Designing a nanobody against an Arthrobacter DUF6993 protein

The surface this nanobody covers on its target, a DUF6993 domain-containing protein from Arthrobacter, brings together an N-terminal loop, the start of a helix, strands bearing leucine and valine side chains, and an acidic stretch that runs from a strand into a loop.

Target sequence: MAAERTPESLTKALEALAAESPTPDRAMIRKAFTEAGFPGESVEVSLDITPTGLAVDSIRGAAAEDGSCLFGEVRQGAVSVSVLPVLDSGYCFVGDQR

Starting nanobody (VHH, 124 residues): QVQLVESGGSLVQPGGSLRLSCAASGRSLSRYSMGWFRQAPGKEREFVAAISRSGGYTNYADSAKGRFTLSRDNTKNTVYLQMNSLKPDDTAVYYCAASKWPLTTTKEEWYKYWGQGTQVTVSS

The two are predicted to dock like this:
Amino acid sequence: MAAERTPESLTKALEALAAESPTPDRAMIRKAFTEAGFPGESVEVSLDITPTGLAVDSIRGAAAEDGSCLFGEVRQGAVSVSVLPVLDSGYCFVGDQR
Amino acid sequence: QVQLVESGGSLVQPGGSLRLSCAASGRSLSRYSMGWFRQAPGKEREFVAAISRSGGYTNYADSAKGRFTLSRDNTKNTVYLQMNSLKPDDTAVYYCAASKWPLTTTKEEWYKYWGQGTQVTVSS
């Protein structure tokens, strides 16, 4: 079973990450996406602080593939993964783009 | 919303071949990647094969590799599963399914639309 660009390969990578780090940082999220097979240039990672300078409660990653975005996050050890279309900009994040 | 209807399931002898079809209506299959799953009596449904939205990527369960070939014809709004060298262990109801993920996925949870299934029986 090769790690390929799939929702389940991302889920598996994020579950492994969550077991080690329940609130992973931006670099750890990016690494989980690349371990799941997504090219680094296609990966977006949300900011780790709010616009007002407060720490966020979770960091989200996204990978764009053929007009769709695969989102993933670890929130206090809980993994969530979802699929949505790319935005009109061609990117995955709304407002919190990098 | 897309409706999927499988066909082609029948009784066949070991070593024989079958071609399953999955015809779609309501929406074009070009919007979806497609998968085949199967469920034998008393067993959990298992992944068989998947093909990307474009047709450029395929993924096969180990039990299917080298014997089954998945293809799609978006102009006919249909996917096909060619099954060769059939064994009694291939006996199952075969389901086709559609996913919004554009490449492949082996997990049922990522397939939103499902057919009702077609019975394949391999018996000597």

Numbering is sequential along each chain and follows no antibody scheme. At the outset, the binder's CDR3 lies across target Arg5 to Glu8, Glu65 to Leu70 and Val81 to Val83, while CDR2 reaches target Arg5 and Asp66. Structures and outcomes alike are computed rather than measured, with each edit judged by how its predicted interface scores. All edits are in the binder.

1. Tyr57→Ile is predicted to boost binding over the starting design. This CDR2 tyrosine hydrogen-bonds to target Arg5, whereas isoleucine only grazes it. The bond appears dispensable, though the contacts do not explain the gain. The variant becomes the current lead.

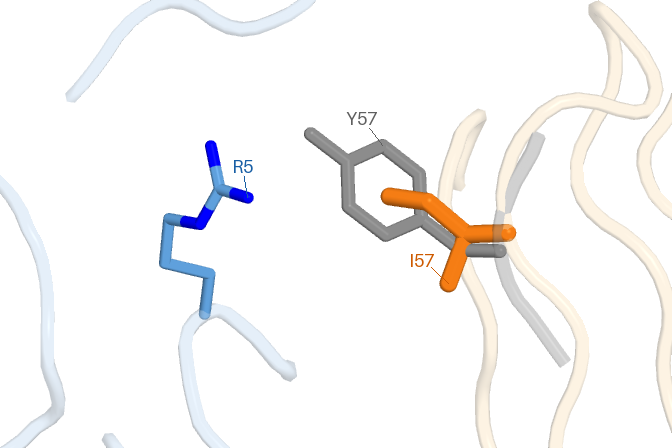
Tyr57→Ile beside target Arg5, with the old side chain in gray, the new one in orange and the target's residues in blue. Here and below, any dashes link polar atoms that lie close in one sampled model; a bond that most other predictions lack is treated as absent in the text.

2. Lys107→Arg is computed to be strongly unfavorable against the current lead. In CDR3, the lysine rests against target Glu8; with arginine, the nanobody has no reliable placement. The charge is unchanged, so the broader guanidinium group may be the difficulty.

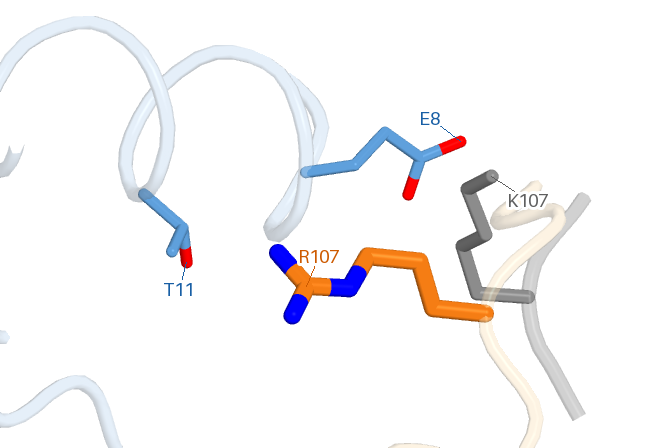
Lys107→Arg with target Glu8 and Thr11.

3. With Arg53→His, the modelled interface deteriorates sharply. The CDR2 arginine lies against target Asp66, forming a salt bridge to its side chain and a hydrogen bond to its backbone. Histidine, shorter and mostly neutral, probably cannot do the same, and the binding mode becomes uncertain.

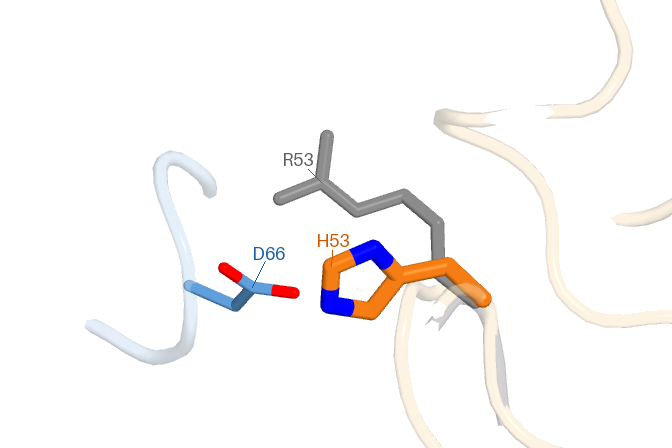
Arg53→His near target Asp66, with the variant laid onto the current lead's pose.

4. Pro102→Val is far inferior by the score. The CDR3 proline sits against target Glu65, Asp66 and Ser68, and the valine variant yields no trustworthy complex. Proline restricts the backbone, so its ring may shape the loop as well as supply contact.

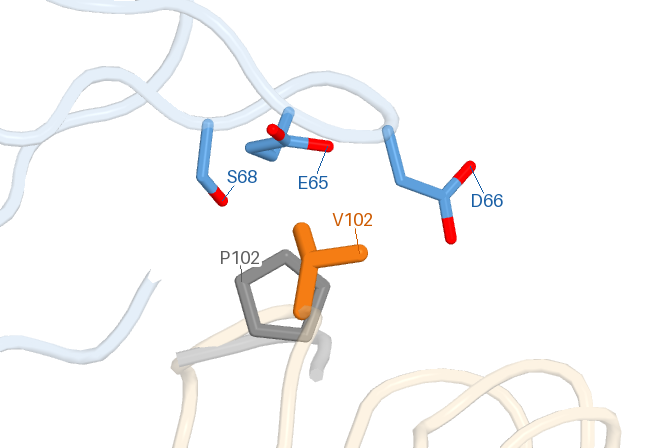
Pro102→Val superimposed on the current lead's pose, with target Glu65, Asp66 and Ser68.

5. The Thr104→Val variant is expected to be a much weaker binder. This CDR3 threonine only brushes target Thr6, yet replacing its hydroxyl with a methyl leaves the docking unresolved. Its target contacts do not explain that; a role for the hydroxyl within the loop is one possibility.

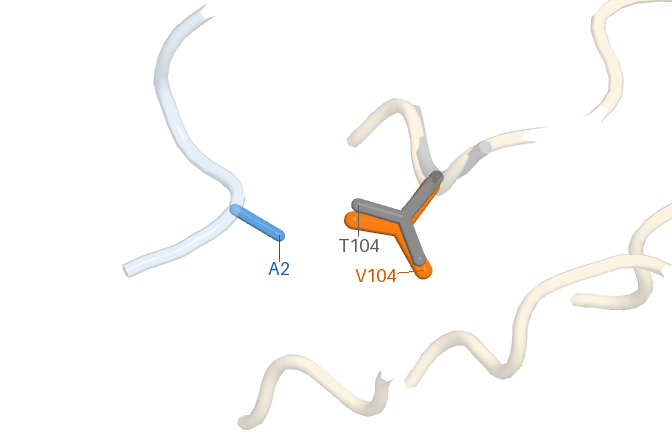
Thr104→Val with target Ala2.

6. Leu103→Met is predicted to diminish binding greatly. The CDR3 leucine contacts target Arg5 and Glu65, plausibly along their aliphatic portions. Methionine is also hydrophobic but gives no dependable pose, suggesting that a flexible, unbranched chain fits this spot poorly.

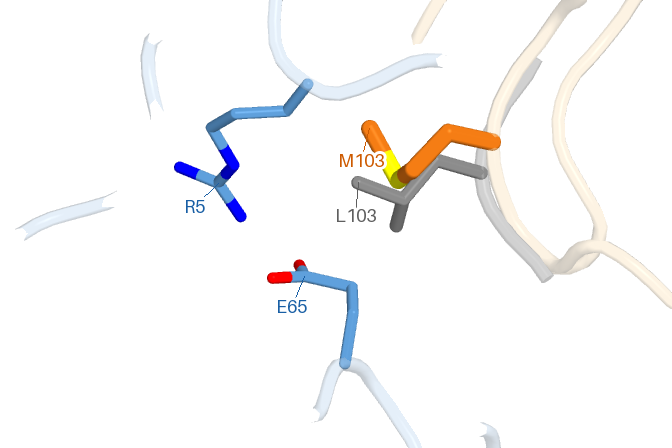
Leu103→Met with target Arg5 and Glu65.

7. Thr105→Asn is computed to be highly unfavorable. The CDR3 threonine hydrogen-bonds to Glu8 on the target helix, and with asparagine the complex cannot be placed with confidence. An amide can also donate a hydrogen bond, so the reach and direction of the donor probably matter.

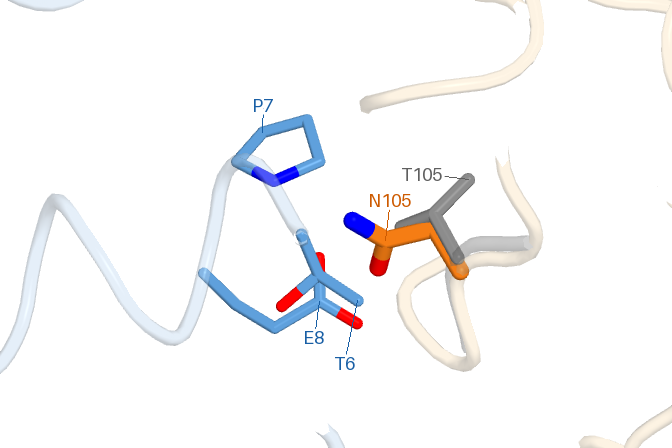
Thr105→Asn overlaid on the current lead's pose, with target Thr6, Pro7 and Glu8.

8. With Thr106→Ser, the modelled interface improves greatly. Both residues at this CDR3 position hydrogen-bond to target Glu8 through backbone and side chain, and the differences appear elsewhere. Binder Trp101 gains contact with target Val81 and loses Phe38 and Glu65, while binder Pro102 trades target Asp66 for Leu70. Removing the methyl may let the loop settle toward the hydrophobic strand residues while keeping its polar anchor. This variant, carrying Ile57 and Ser106, becomes the current lead.

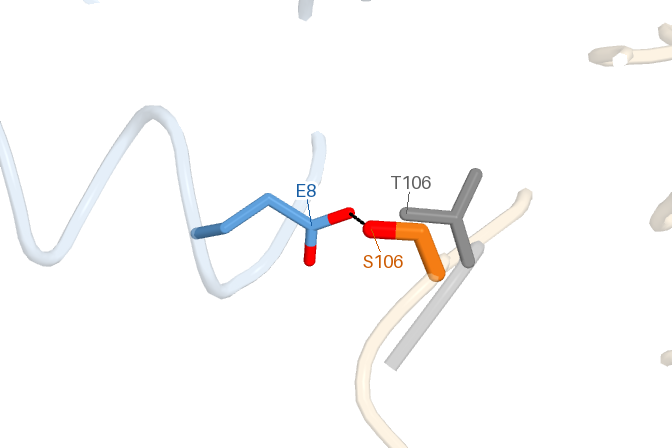
Thr106→Ser with target Glu8.

9. Ser106→Arg is far inferior to the current lead by the score. Serine's hydrogen bonds to target Glu8 give way to an uncertain binding mode. Although arginine complements the glutamate's charge, it is probably too long for a position whose backbone already lies within bonding distance.

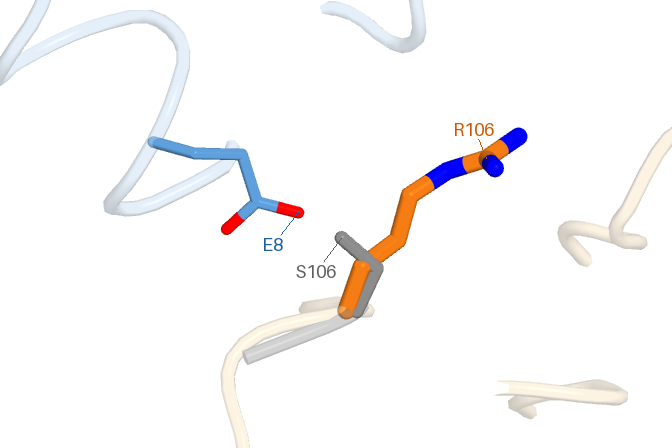
Ser106→Arg placed on the current lead's pose, with target Glu8.

10. Thr105→Arg is predicted to diminish binding severely. In the current lead, the threonine touches target Pro7 and hydrogen-bonds to Glu8; with arginine, no convincing arrangement emerges. Taken with the asparagine variant, this suggests that larger donors do not fit against the start of the helix.

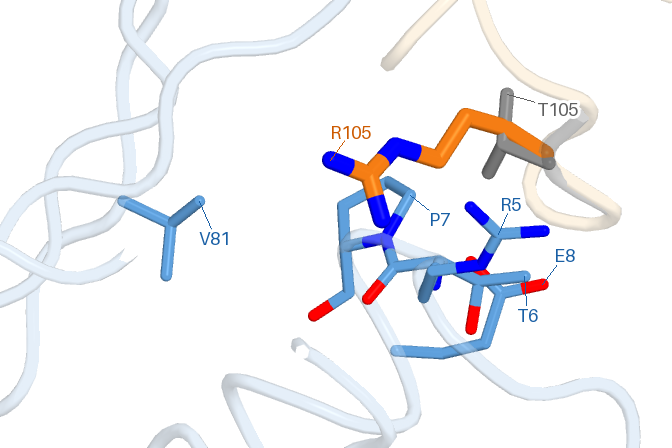
Thr105→Arg overlaid on the current lead's pose, with target Arg5, Thr6, Pro7, Glu8 and Val81.

11. Trp110→Phe is expected to make a much weaker binder. This CDR3 tryptophan spans target Pro7 on the helix and Val81, Ser82 and Val83 on a strand. Phenylalanine leaves the pose in doubt, perhaps because a single ring cannot bridge both elements.

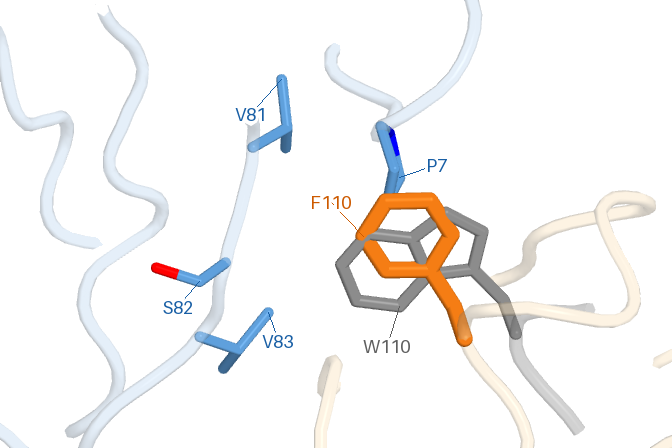
Trp110→Phe with target Pro7, Val81, Ser82 and Val83.

12. Leu103→Ile is computed to be very unfavorable. Leucine fits against target Arg5 and Glu65, but its isomer produces no reliable complex. As with methionine, hydrophobicity and similar volume seem insufficient, which points to the position of leucine's branch as important.

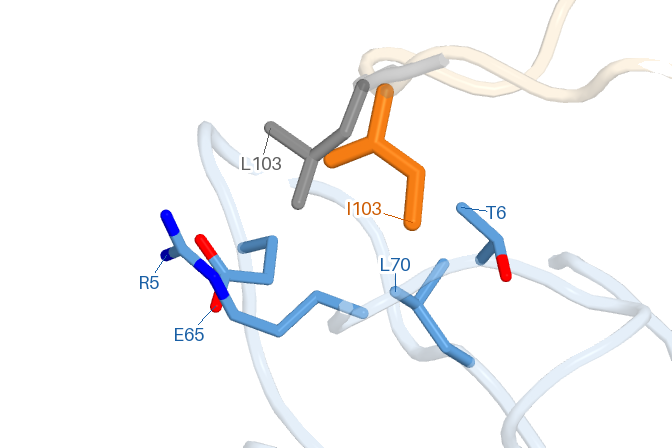
Leu103→Ile superimposed on the current lead's pose, with target Arg5, Thr6, Glu65 and Leu70.

13. On making Arg53→Asn, the modelled interface deteriorates badly. Arginine's salt bridge and backbone hydrogen bond with target Asp66 have no clear successor, since the variant's placement is uncertain. Asparagine is polar but, like histidine, presumably lacks the necessary length and charge.

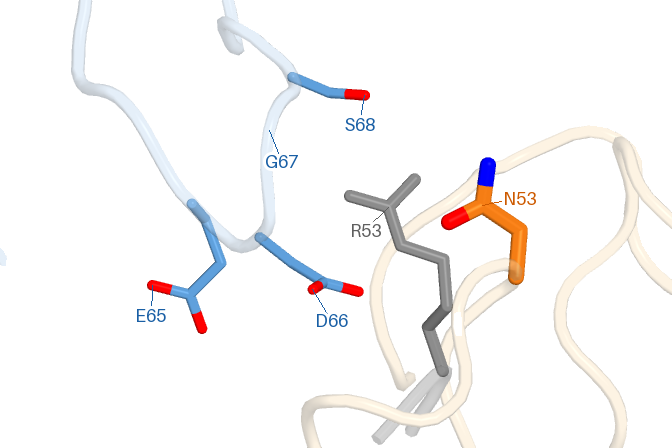
Arg53→Asn with target Glu65, Asp66, Gly67 and Ser68.

14. Trp101→Val is predicted to diminish binding drastically. The CDR3 tryptophan hydrogen-bonds to the backbone of target Arg5 and nestles among Arg5, Thr6, Pro7, Leu70, Val81 and Val83. Valine gives no credible docking, probably because it neither fills that space nor offers a side-chain donor.

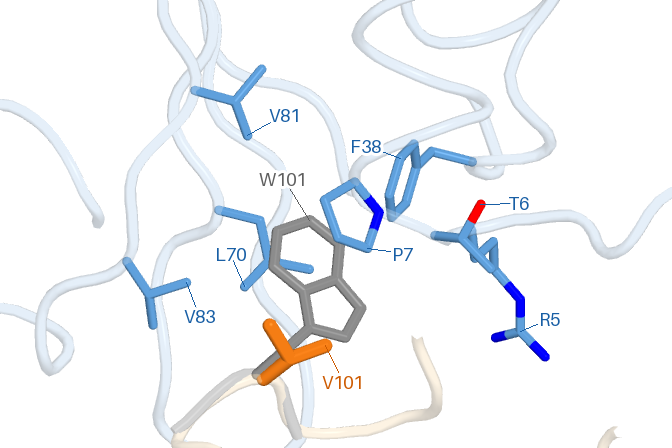
Trp101→Val laid onto the current lead's pose, with target Arg5, Thr6, Pro7, Phe38, Leu70, Val81 and Val83.

15. Asn59→Tyr is much inferior by the score. The CDR2 asparagine makes only glancing contact with target Ala3, and tyrosine leaves the complex poorly defined. So slight a contact does not account for the loss, although the ring may be hard to accommodate near the target's N terminus.

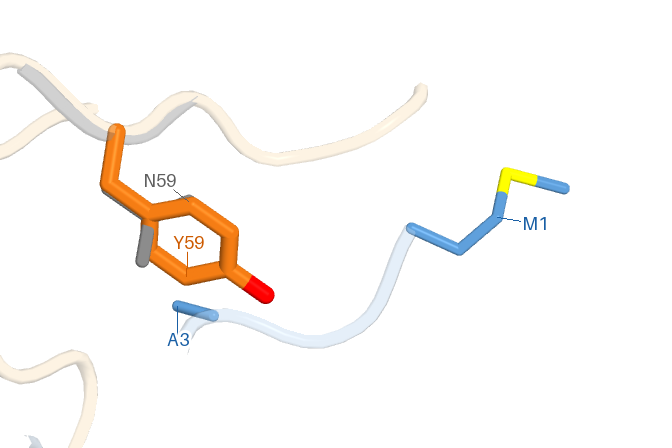
Asn59→Tyr placed on the current lead's pose, with target Met1 and Ala3.

16. Arg53→Pro is computed to be strongly unfavorable. Proline has no means of reproducing arginine's polar bonds to target Asp66, and no secure pose results. It may also distort CDR2, but losing the long cationic side chain is common to every replacement tried here.

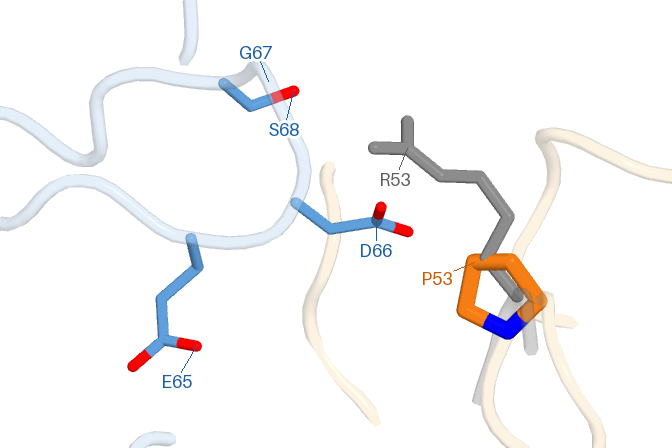
Arg53→Pro overlaid on the current lead's pose, with target Glu65, Asp66, Gly67 and Ser68.

17. Ile57→Leu leaves predicted binding essentially unchanged. Each isomer merely skims target Arg5, which is probably why branching matters so little here. The current lead keeps Ile57.

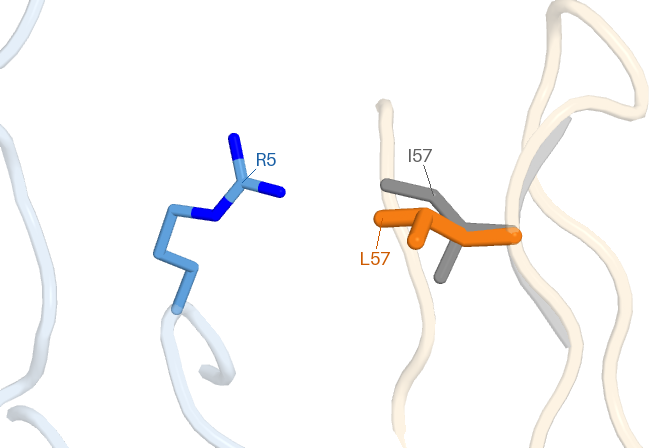
Ile57→Leu with target Arg5.

18. The Trp101→Phe variant is expected to be a far weaker binder. Phenylalanine retains an aromatic ring but lacks the indole NH that bonds to the backbone of target Arg5, and the nanobody's position becomes unreliable. Like valine, it loses both bulk and the donor, so their contributions cannot be separated.

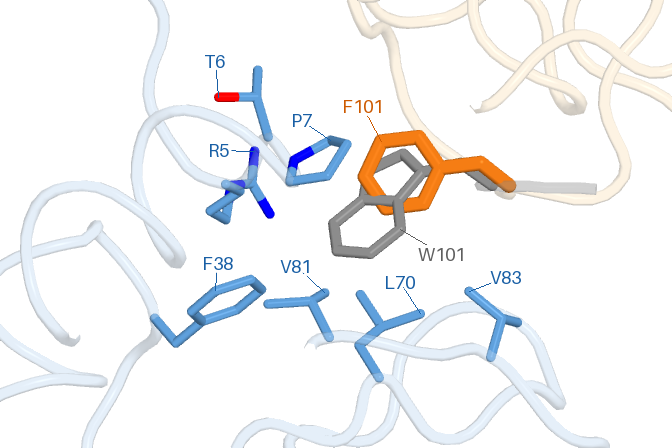
Trp101→Phe superimposed on the current lead's pose, with target Arg5, Thr6, Pro7, Phe38, Leu70, Val81 and Val83.

19. With Thr105→Val, the modelled interface deteriorates greatly. Valine still lies against target Pro7 and Glu8, but the hydrogen bond to Glu8 is gone. Binder Trp101 also leaves target Val81 for Phe38, Glu65 and Ser68, and binder Pro102 loses target Ser68 and Leu70. Because valine nearly matches threonine in shape, the hydroxyl seems to be what holds the loop in register, a job the larger polar residues apparently cannot do.

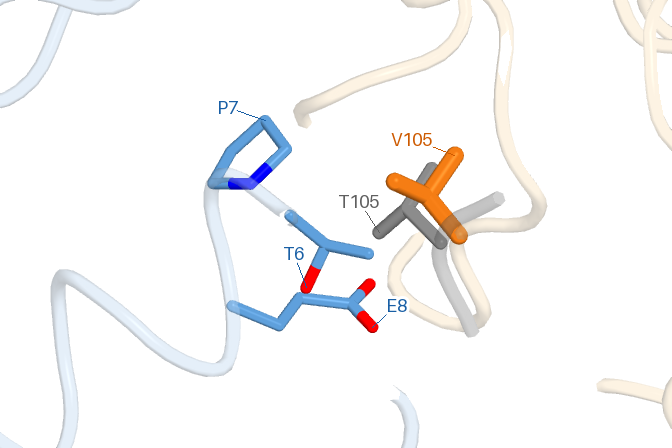
Thr105→Val with target Thr6, Pro7 and Glu8.

The best design overall is variant 8, Tyr57→Ile + Thr106→Ser. Its interface is predicted with confidence, and it is expected to be a much stronger binder than the starting nanobody.

Final sequence: QVQLVESGGSLVQPGGSLRLSCAASGRSLSRYSMGWFRQAPGKEREFVAAISRSGGITNYADSAKGRFTLSRDNTKNTVYLQMNSLKPDDTAVYYCAASKWPLTTSKEEWYKYWGQGTQVTVSS

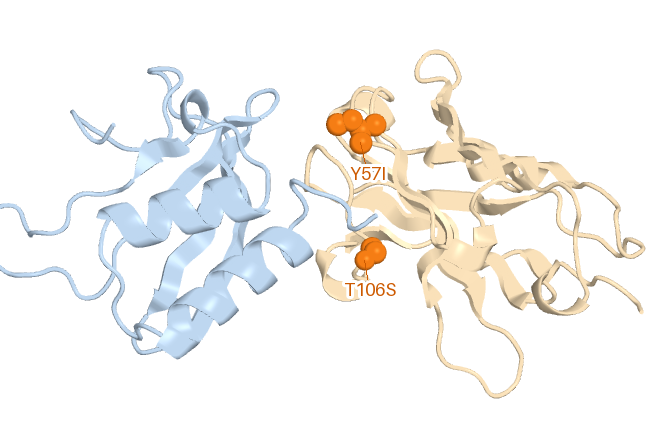
The whole final complex, with the target in pale blue, the binder in pale orange and the changed side chains, Ile57 and Ser106, as orange spheres.

The predictions favor a binder whose CDR3 carries most of the interface. They want tryptophan at binder 101, bonding to the backbone of target Arg5 and covering Pro7, Leu70, Val81 and Val83, and another at 110, bridging the target's helix and strand. Binder Pro102 supplies a rigid ring against target Ser68 and Leu70, and binder Leu103 a particular branched shape against target Arg5 and Glu65.

Acidic target residues provide the polar anchors. Target Glu8 is best served by small hydroxyl side chains, threonine at binder 105 and serine in preference to threonine at 106, with Lys107 alongside. Target Asp66 favors the reach and charge of binder Arg53. At the periphery, binder 57 takes isoleucine or leucine about equally well.

The predictions argue against shrinking either tryptophan, replacing Arg53, or putting arginine at binder 105, 106 or 107 merely because a glutamate is near. They also disfavor valine at 102, 104 or 105, methionine or isoleucine at 103, and tyrosine at 59. On this surface, even a conservative edit or one at a lightly contacting position can carry a large predicted cost.